# Editing a nanobody against a Bacteroidota Hsp90 activator homologue

The starting design was a 116-residue nanobody. Its target was an Activator of Hsp90 ATPase homologue 1/2-like C-terminal domain-containing protein from Bacteroidota, or possibly one domain of it.

Target sequence: MIVTGDHLFTNTMKDFTKYYIIPAQPAEIYIALTNPATIQLWTGQKADMSTVPGSEFSLWNDSIAGRNIEFEDGKKIVQEWYFGDQEEESIVTIKLHPHKSGTSVELRHTNIPDSEFEDIVEGWDEVYFGSLLEFYDEE

Starting design: QLQLVESGGGLVQAGGSMRLSCAASGTISRYVVGWHRQAPGKQRELVAKILGTSTYYDDSVKGRFTISRDNTKNTVYLQMNSLKVEDTAVYYCAAKTVGFIPEYYWGQGTQVTVSS

Computed backbone of the complex, before any changes:
């Protein structure tokens, strides 16, 4: 039994996993997620991004920031997303799987602070992947 | 709603030092907190920001300015060393939430004037 209250915090962080079908090839999506000019096209927001492990990045006009960890060209992106003071790093892993309708994008986001969890999940669905889907639907 | 109050500004000679403080009305540990400045006739620009242990500095202030945070006092500091006349500006404390649609909070500013 989990007891919630000011003095008992048994789950202060949450994980989120979801698959998104995007009608584009894995290589196209990889570029869309890693090339700063392309990110700015589908987000409409300022971005600073590279594929250099250890480099810092910013998305959505500096409201999302973090550090790049690992890249596999056309296949995988691993990043730490910054949420301030927390015990565990918040890690985003994006894997790109070929799919008959384009790409099955596998998102795993670990250690999201409870206070931000619902907003982050809604943002993944409606802002991040919602915008990416609109970008390719217009093509 | 988070409130931010800057203090510590004033007149200083070039080459001197000054420390700005930004006192927050509540817990700031999960905010991106930063200092921006606006010189006469110029747009407001980011000077430095801090989130957790991660810091950023504009190239014009690297090595001269240090941002730091005391979470127990809900206060962020900007230590400014080797000040130059071009550092003259109104300095603003700002905080924003992390996420896709952030909320922004600004202080009213404190004047820093560097005389030659």
């Amino acid at each position: 039994m989990i007891v919630t209250g000011d003095h008992l915090f048994t789950n202060t962080m949450k994980d989120f996993t979801k698959y998104y079908i995007i009608p584009a090839q894995p290589a196209e999506i990889y570029i869309a997620l890693t090339n700063p000019a392309t990110i700015q096209l589908w987000t409409g927001q300022k971005a600073d991004m590279s594929t250099v492990p250890g480099s810092e990045f910013s998305l959505w006009n500096d409201s999302i920031a973090g550090r790049n960890i690992e890249f596999e060209d056309g296949k995988k992106i691993v990043q730490e997303w910054y949420f301030g003071d927390q015990e565990e790093e918040s890690i985003v892993t994006i894997k790109l799987h070929p799919h008959k309708s384009g790409t099955s994008v596998e998102l795993r986001h670990t250690n999201i602070p409870d206070s931000e969890f619902e907003d982050i999940v809604e943002g993944w669905d409606e802002v991040y992947f919602g915008s990416l889907l609109e970008f390719y639907d217009e093509e | 709603q988070l409130q931010l109050v800057e203090s510590g500004g004033g007149l200083v000679q070039a080459g001197g030092s000054m420390r700005l403080s930004c006192a927050a009305s509540g817990t700031i540990s999960r905010y991106v907190v930063g200092w921006h400045r606006q010189a006469p006739g110029k747009q407001r620009e980011l000077v430095a920001k801090i989130l957790g242990t991660s810091t950023y500095y504009d190239d014009s202030v690297k090595g001269r300015f240090t941002i730091s945070r005391d979470n127990t006092k809900n206060t962020v500091y900007l230590q400014m060393n080797s000040l130059k006349v071009e550092d003259t500006a109104v300095y603003y404390c700002a905080a924003k939430t992390v996420g896709f649609i952030p909320e922004y909070y600004w202080g009213q500013g404190t004047q820093v004037t560097v005389s030659s």

All structures and binding outcomes here came from prediction rather than experiment. Numbering runs sequentially along each chain, without an antibody scheme.

The binder's CDR3 placed F100 among target W60, I64, W81, I120, G123, W124, V127 and Y128. Nearby, binder G99 hydrogen-bonded to target S63, while binder V98 and P102 rested against target F83 and S63, respectively. Binder S29, R69 and N71 gathered around target D85. In CDR1, R30 lay against target P113, and in CDR2, L51 met target Y82 and G84.

Each candidate was compared with the incumbent, the best design so far.

## R30F

Given R30F, the binder was predicted to bind worse. The arginine had rested on target P113, near acidic residues whose charge phenylalanine cannot complement. No reliable pose emerged to test that explanation.

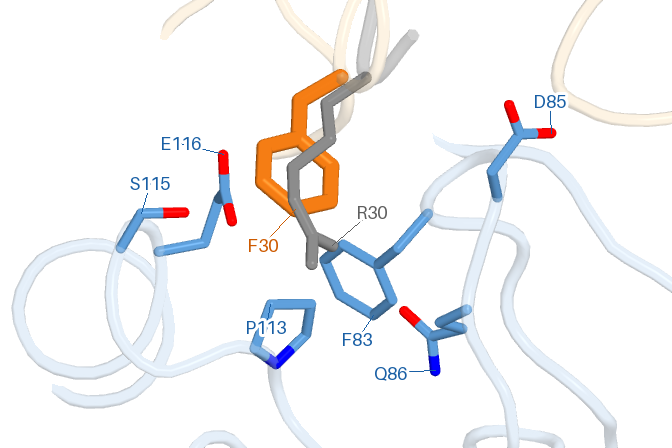
R30F laid onto the earlier pose, with the old side chain gray, the new one orange and target residues, including D85, P113 and E116, blue. The close-ups each come from a single predicted structure, whose polar contacts are dashed; the text counts only contacts that most of the models share.

## R30L

Introducing R30L lowered the predicted affinity. This candidate could not be placed with confidence either. Leucine is smaller than phenylalanine, which suggested that losing arginine mattered more than adding a ring. The starting design remained the incumbent.

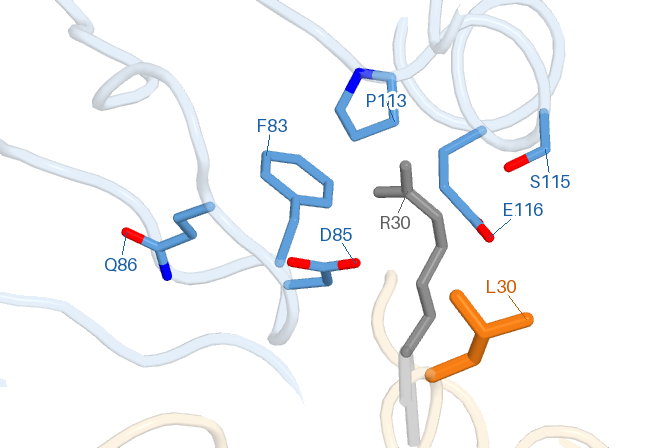
R30L near target D85, P113 and E116.

## S54K

With S54K, the complex was expected to form far more readily. In CDR2, serine had only grazed target E56 and Y82, whereas lysine lay against Y82. Its long chain can cover an aromatic ring, and its charge may have suited this acidic target. S54K was carried forward.

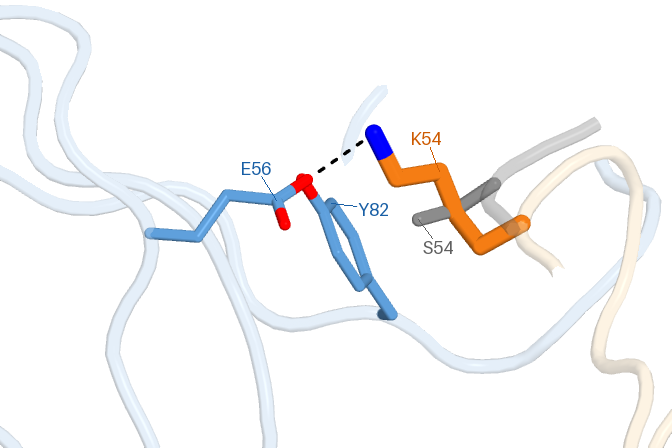
S54K beside target E56 and Y82.

## V98L

According to the prediction, V98L made the binder far worse at holding the target. This CDR3 residue traded target F83 for A65 and Y82. Binder R30 also lost target P113, G99 lost a hydrogen bond to target S63, and F100 lost target W60. The longer side chain probably unseated the loop.

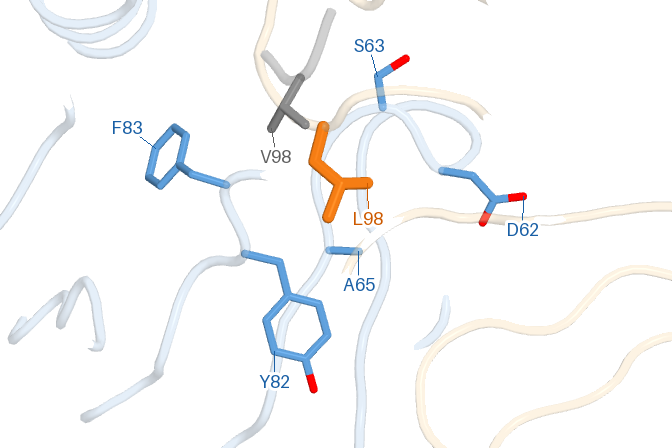
V98L with target A65, Y82 and F83.

## T53S

For this binder, T53S was computed to be roughly binding-neutral. Neither residue made a lasting target contact from this CDR2 position, so threonine's methyl group apparently mattered little. The incumbent kept T53.

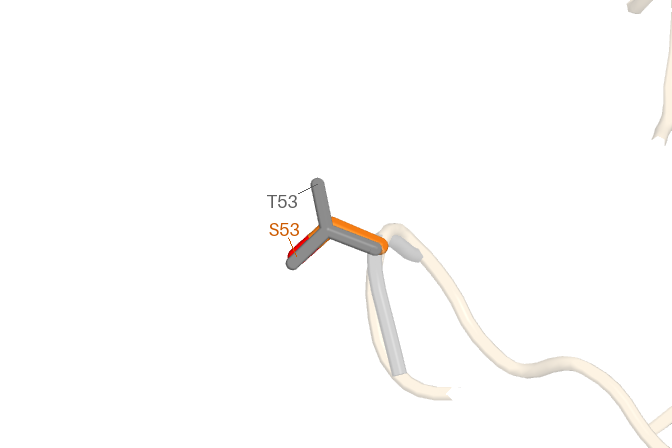
T53S, with no target residue close enough to draw.

## G52L

A binder given G52L was expected to bind far worse. The CDR2 glycine had skimmed target G84 and D85. In a shifted pose, leucine met target Y82 and made a backbone hydrogen bond to E56. Binder R30 left target P113 for Y82 and a salt bridge with E80, while binder S29 lost target D85 and binder L51 lost target Y82. The original arrangement seemingly had no room for leucine.

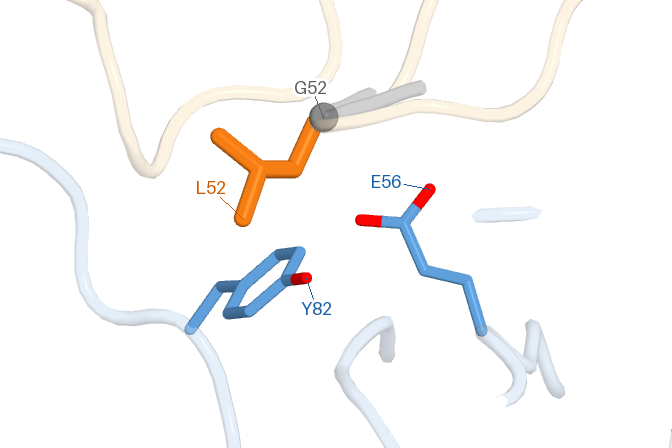
G52L near target E56 and Y82, with the old binder laid onto the new pose.

## I101Y

Introducing I101Y raised the modelled affinity. In CDR3, isoleucine had reached only target V127. Tyrosine kept that contact and added the helical target residues D119, E122 and G123. A broad ring with a polar tip plausibly suited a surface where glycine leaves room beside acidic side chains. I101Y joined S54K in the incumbent.

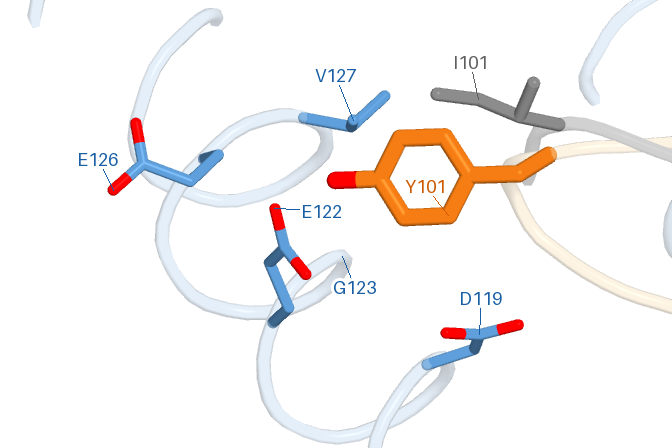
I101Y against target D119, E122, G123 and V127.

## V32N

After V32N, the complex was predicted to form less readily. The CDR1 valine had no persistent target contact, and asparagine only brushed target D62. Binder R30 and K96 gained hydrogen bonds to target S115 and N61, respectively, but binder S29 and G99 lost backbone hydrogen bonds to target D85 and S63. Valine may have supported the loops from behind.

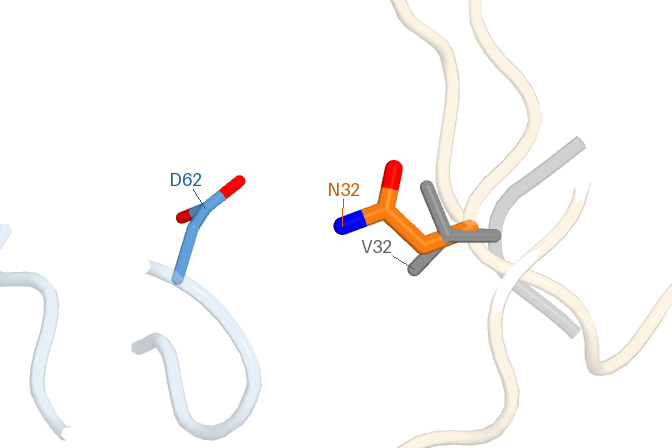
V32N near target D62.

## K54S

According to the prediction, the reversion K54S weakened the binder's hold. Serine kept the contact with target Y82 and added a hydrogen bond to E56. Binder K96 gained one to target N61, while binder G99 lost one to target S63. Touching Y82 therefore could not alone explain lysine's advantage, which perhaps involved charge. K54 stayed.

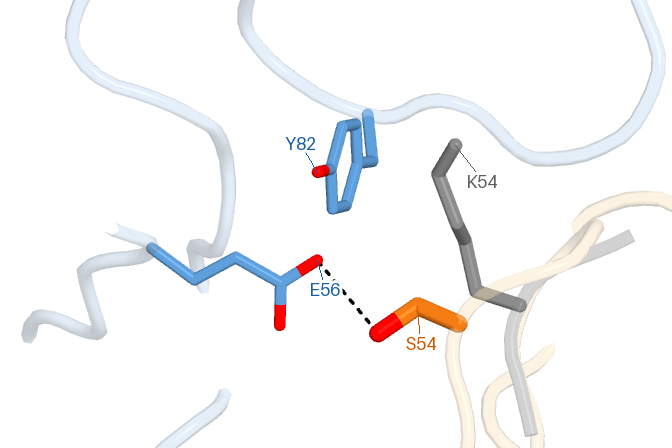
K54S beside target E56 and Y82.

## F100M

For this binder, F100M greatly hindered predicted binding. Methionine occupied the same hydrophobic pocket but lost target I120 and W124. Binder K96 and G99 lost hydrogen bonds to target D62 and S63, and binder Y101 lost target D119. A new salt bridge from binder K54 to target E56 did not compensate. A flexible chain probably filled this aromatic-lined pocket less well than a ring.

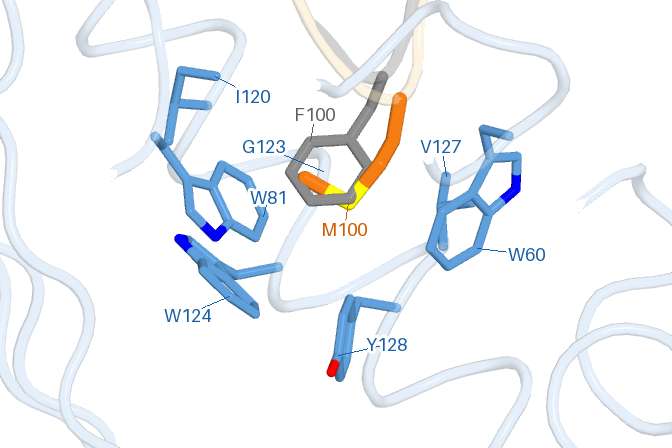
F100M among target W60, W81, I120, W124 and Y128.

## Y104D

Given Y104D, the binder was predicted to bind worse. Neither CDR3 residue held a steady target contact, although binder K96 moved its hydrogen bond from the backbone of target D62 to that of N61 and met S63. The contacts offered no clear explanation, but extra negative charge may have been unfavorable near an acidic target.

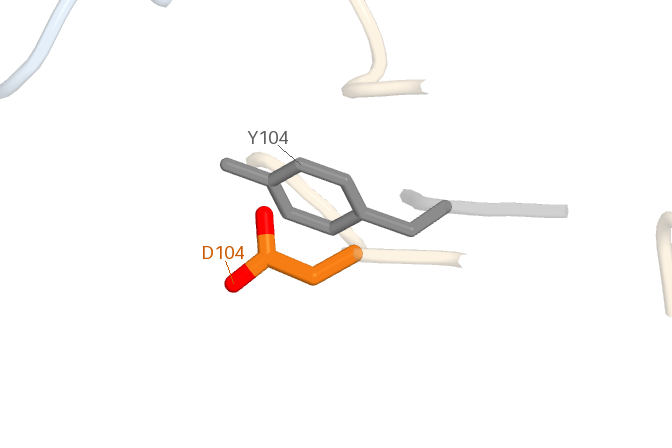
Y104D, with no target residue near enough to show.

## T97S

Introducing T97S left the computed affinity about the same. The CDR3 threonine had no stable target contact, and serine merely grazed target S63. Binder K96 gained a hydrogen bond to the backbone of target N61 without evident benefit, and the incumbent kept T97.

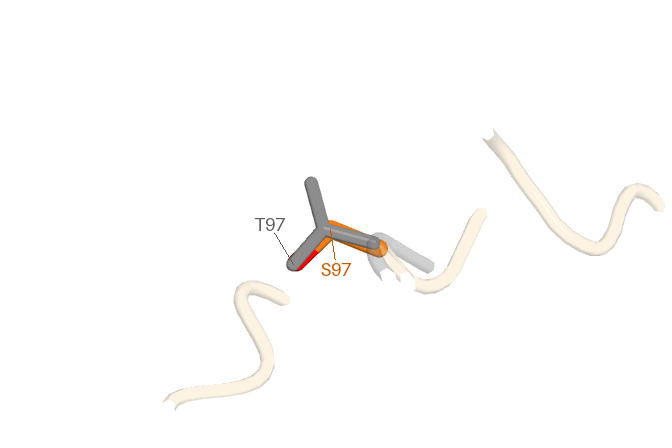
T97S, with no target residue within drawing range.

## F100I

With F100I, the complex was expected to form far less readily. No dependable pose showed what became of phenylalanine's pocket contacts. Isoleucine, like methionine, is hydrophobic, so the pocket apparently also required the ring's size or flat shape.

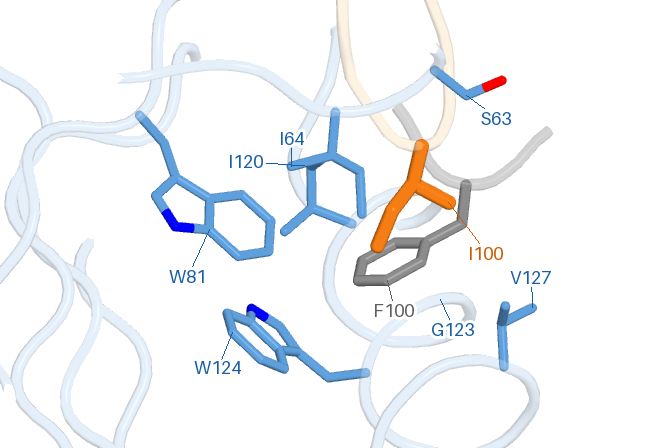
F100I with target I64, W81, I120 and W124.

## R30L with K54 and Y101 present

According to the prediction, R30L made the updated binder far worse at holding the target. In the incumbent, arginine touched target P113, hydrogen-bonded to the backbone of D85 and formed a salt bridge with E116. Leucine, whose side chain can make neither polar interaction, just brushed target F83. Binder S29 and G99 also lost backbone hydrogen bonds to target D85 and S63, although binder K96 gained a bond to target N61.

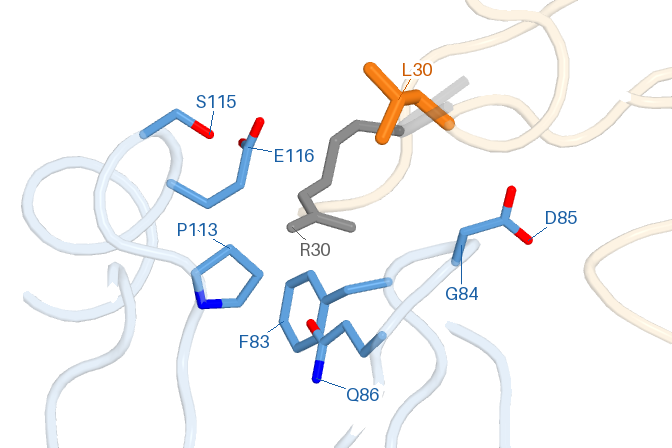
R30L with target F83, D85, P113 and E116.

## R30T

For this binder, R30T hindered modelled binding. Arginine's contacts gave way to glancing ones with target F83 and E116, and binder S29 no longer rested against target D85. Threonine is polar, but it presumably lacked the necessary reach and charge.

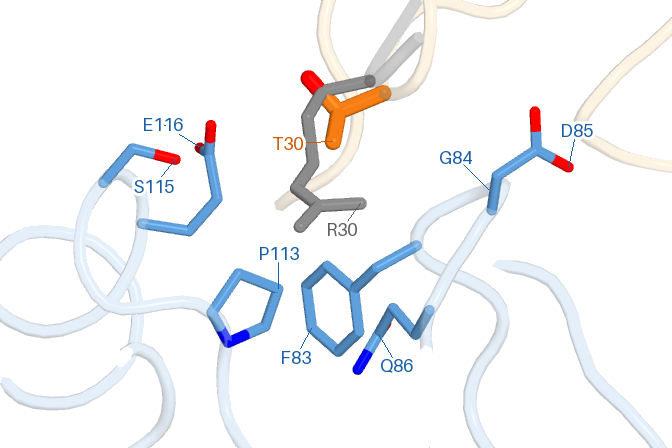
R30T near target F83, D85 and E116.

## G99Y

A binder given G99Y was predicted to bind far worse. The CDR3 glycine had used its backbone to hydrogen-bond with target S63, and the candidate yielded no trustworthy pose. Tyrosine may have crowded that close approach or disfavored a turn that glycine allows.

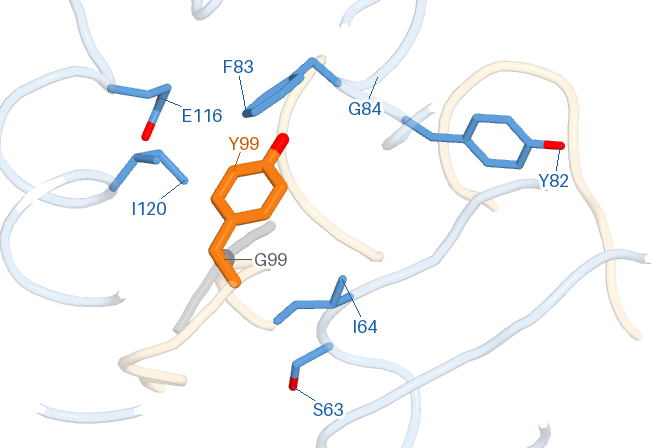
G99Y among target S63, I64, F83 and I120.

## The final design: S54K and I101Y

The best design overall carried S54K and I101Y. It was predicted to bind far better than the start, with moderate confidence in the modelled interface.

Final design: QLQLVESGGGLVQAGGSMRLSCAASGTISRYVVGWHRQAPGKQRELVAKILGTKTYYDDSVKGRFTISRDNTKNTVYLQMNSLKVEDTAVYYCAAKTVGFYPEYYWGQGTQVTVSS

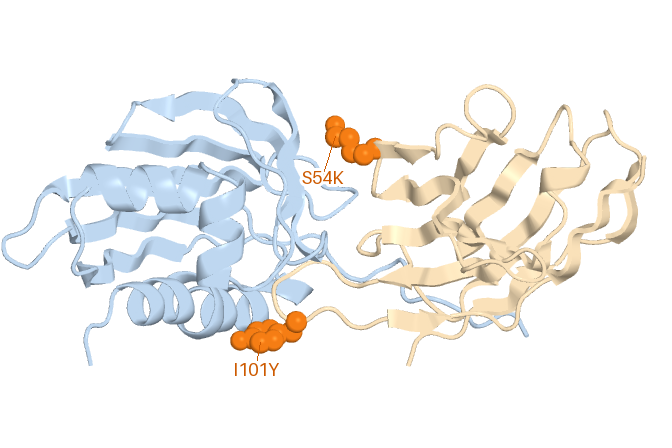
The final complex, with the target pale blue, the binder pale orange and the side chains of binder K54 and Y101 as orange spheres.

## What this target wants from a binder

The predictions favored a closely fitted CDR3: phenylalanine at binder position 100 in the hydrophobic pocket, glycine at 99 against target S63, valine at 98 on target F83, and tyrosine at 101 along the target's helix.

Around that core, they favored long, positive side chains, with binder R30 reaching target D85 and E116 and binder K54 lying on target Y82. Salt bridges from binder K49 to target D62 and from binder R69 to target D85 fitted this theme, though neither position was edited.

They disfavored extra bulk at binder positions 52, 98 and 99, non-aromatic replacements at 100, and uncharged residues at 30 and 54. Binder V32 and Y104 were better retained despite lacking steady target contacts, whereas serine at 53 or 97 made little predicted difference.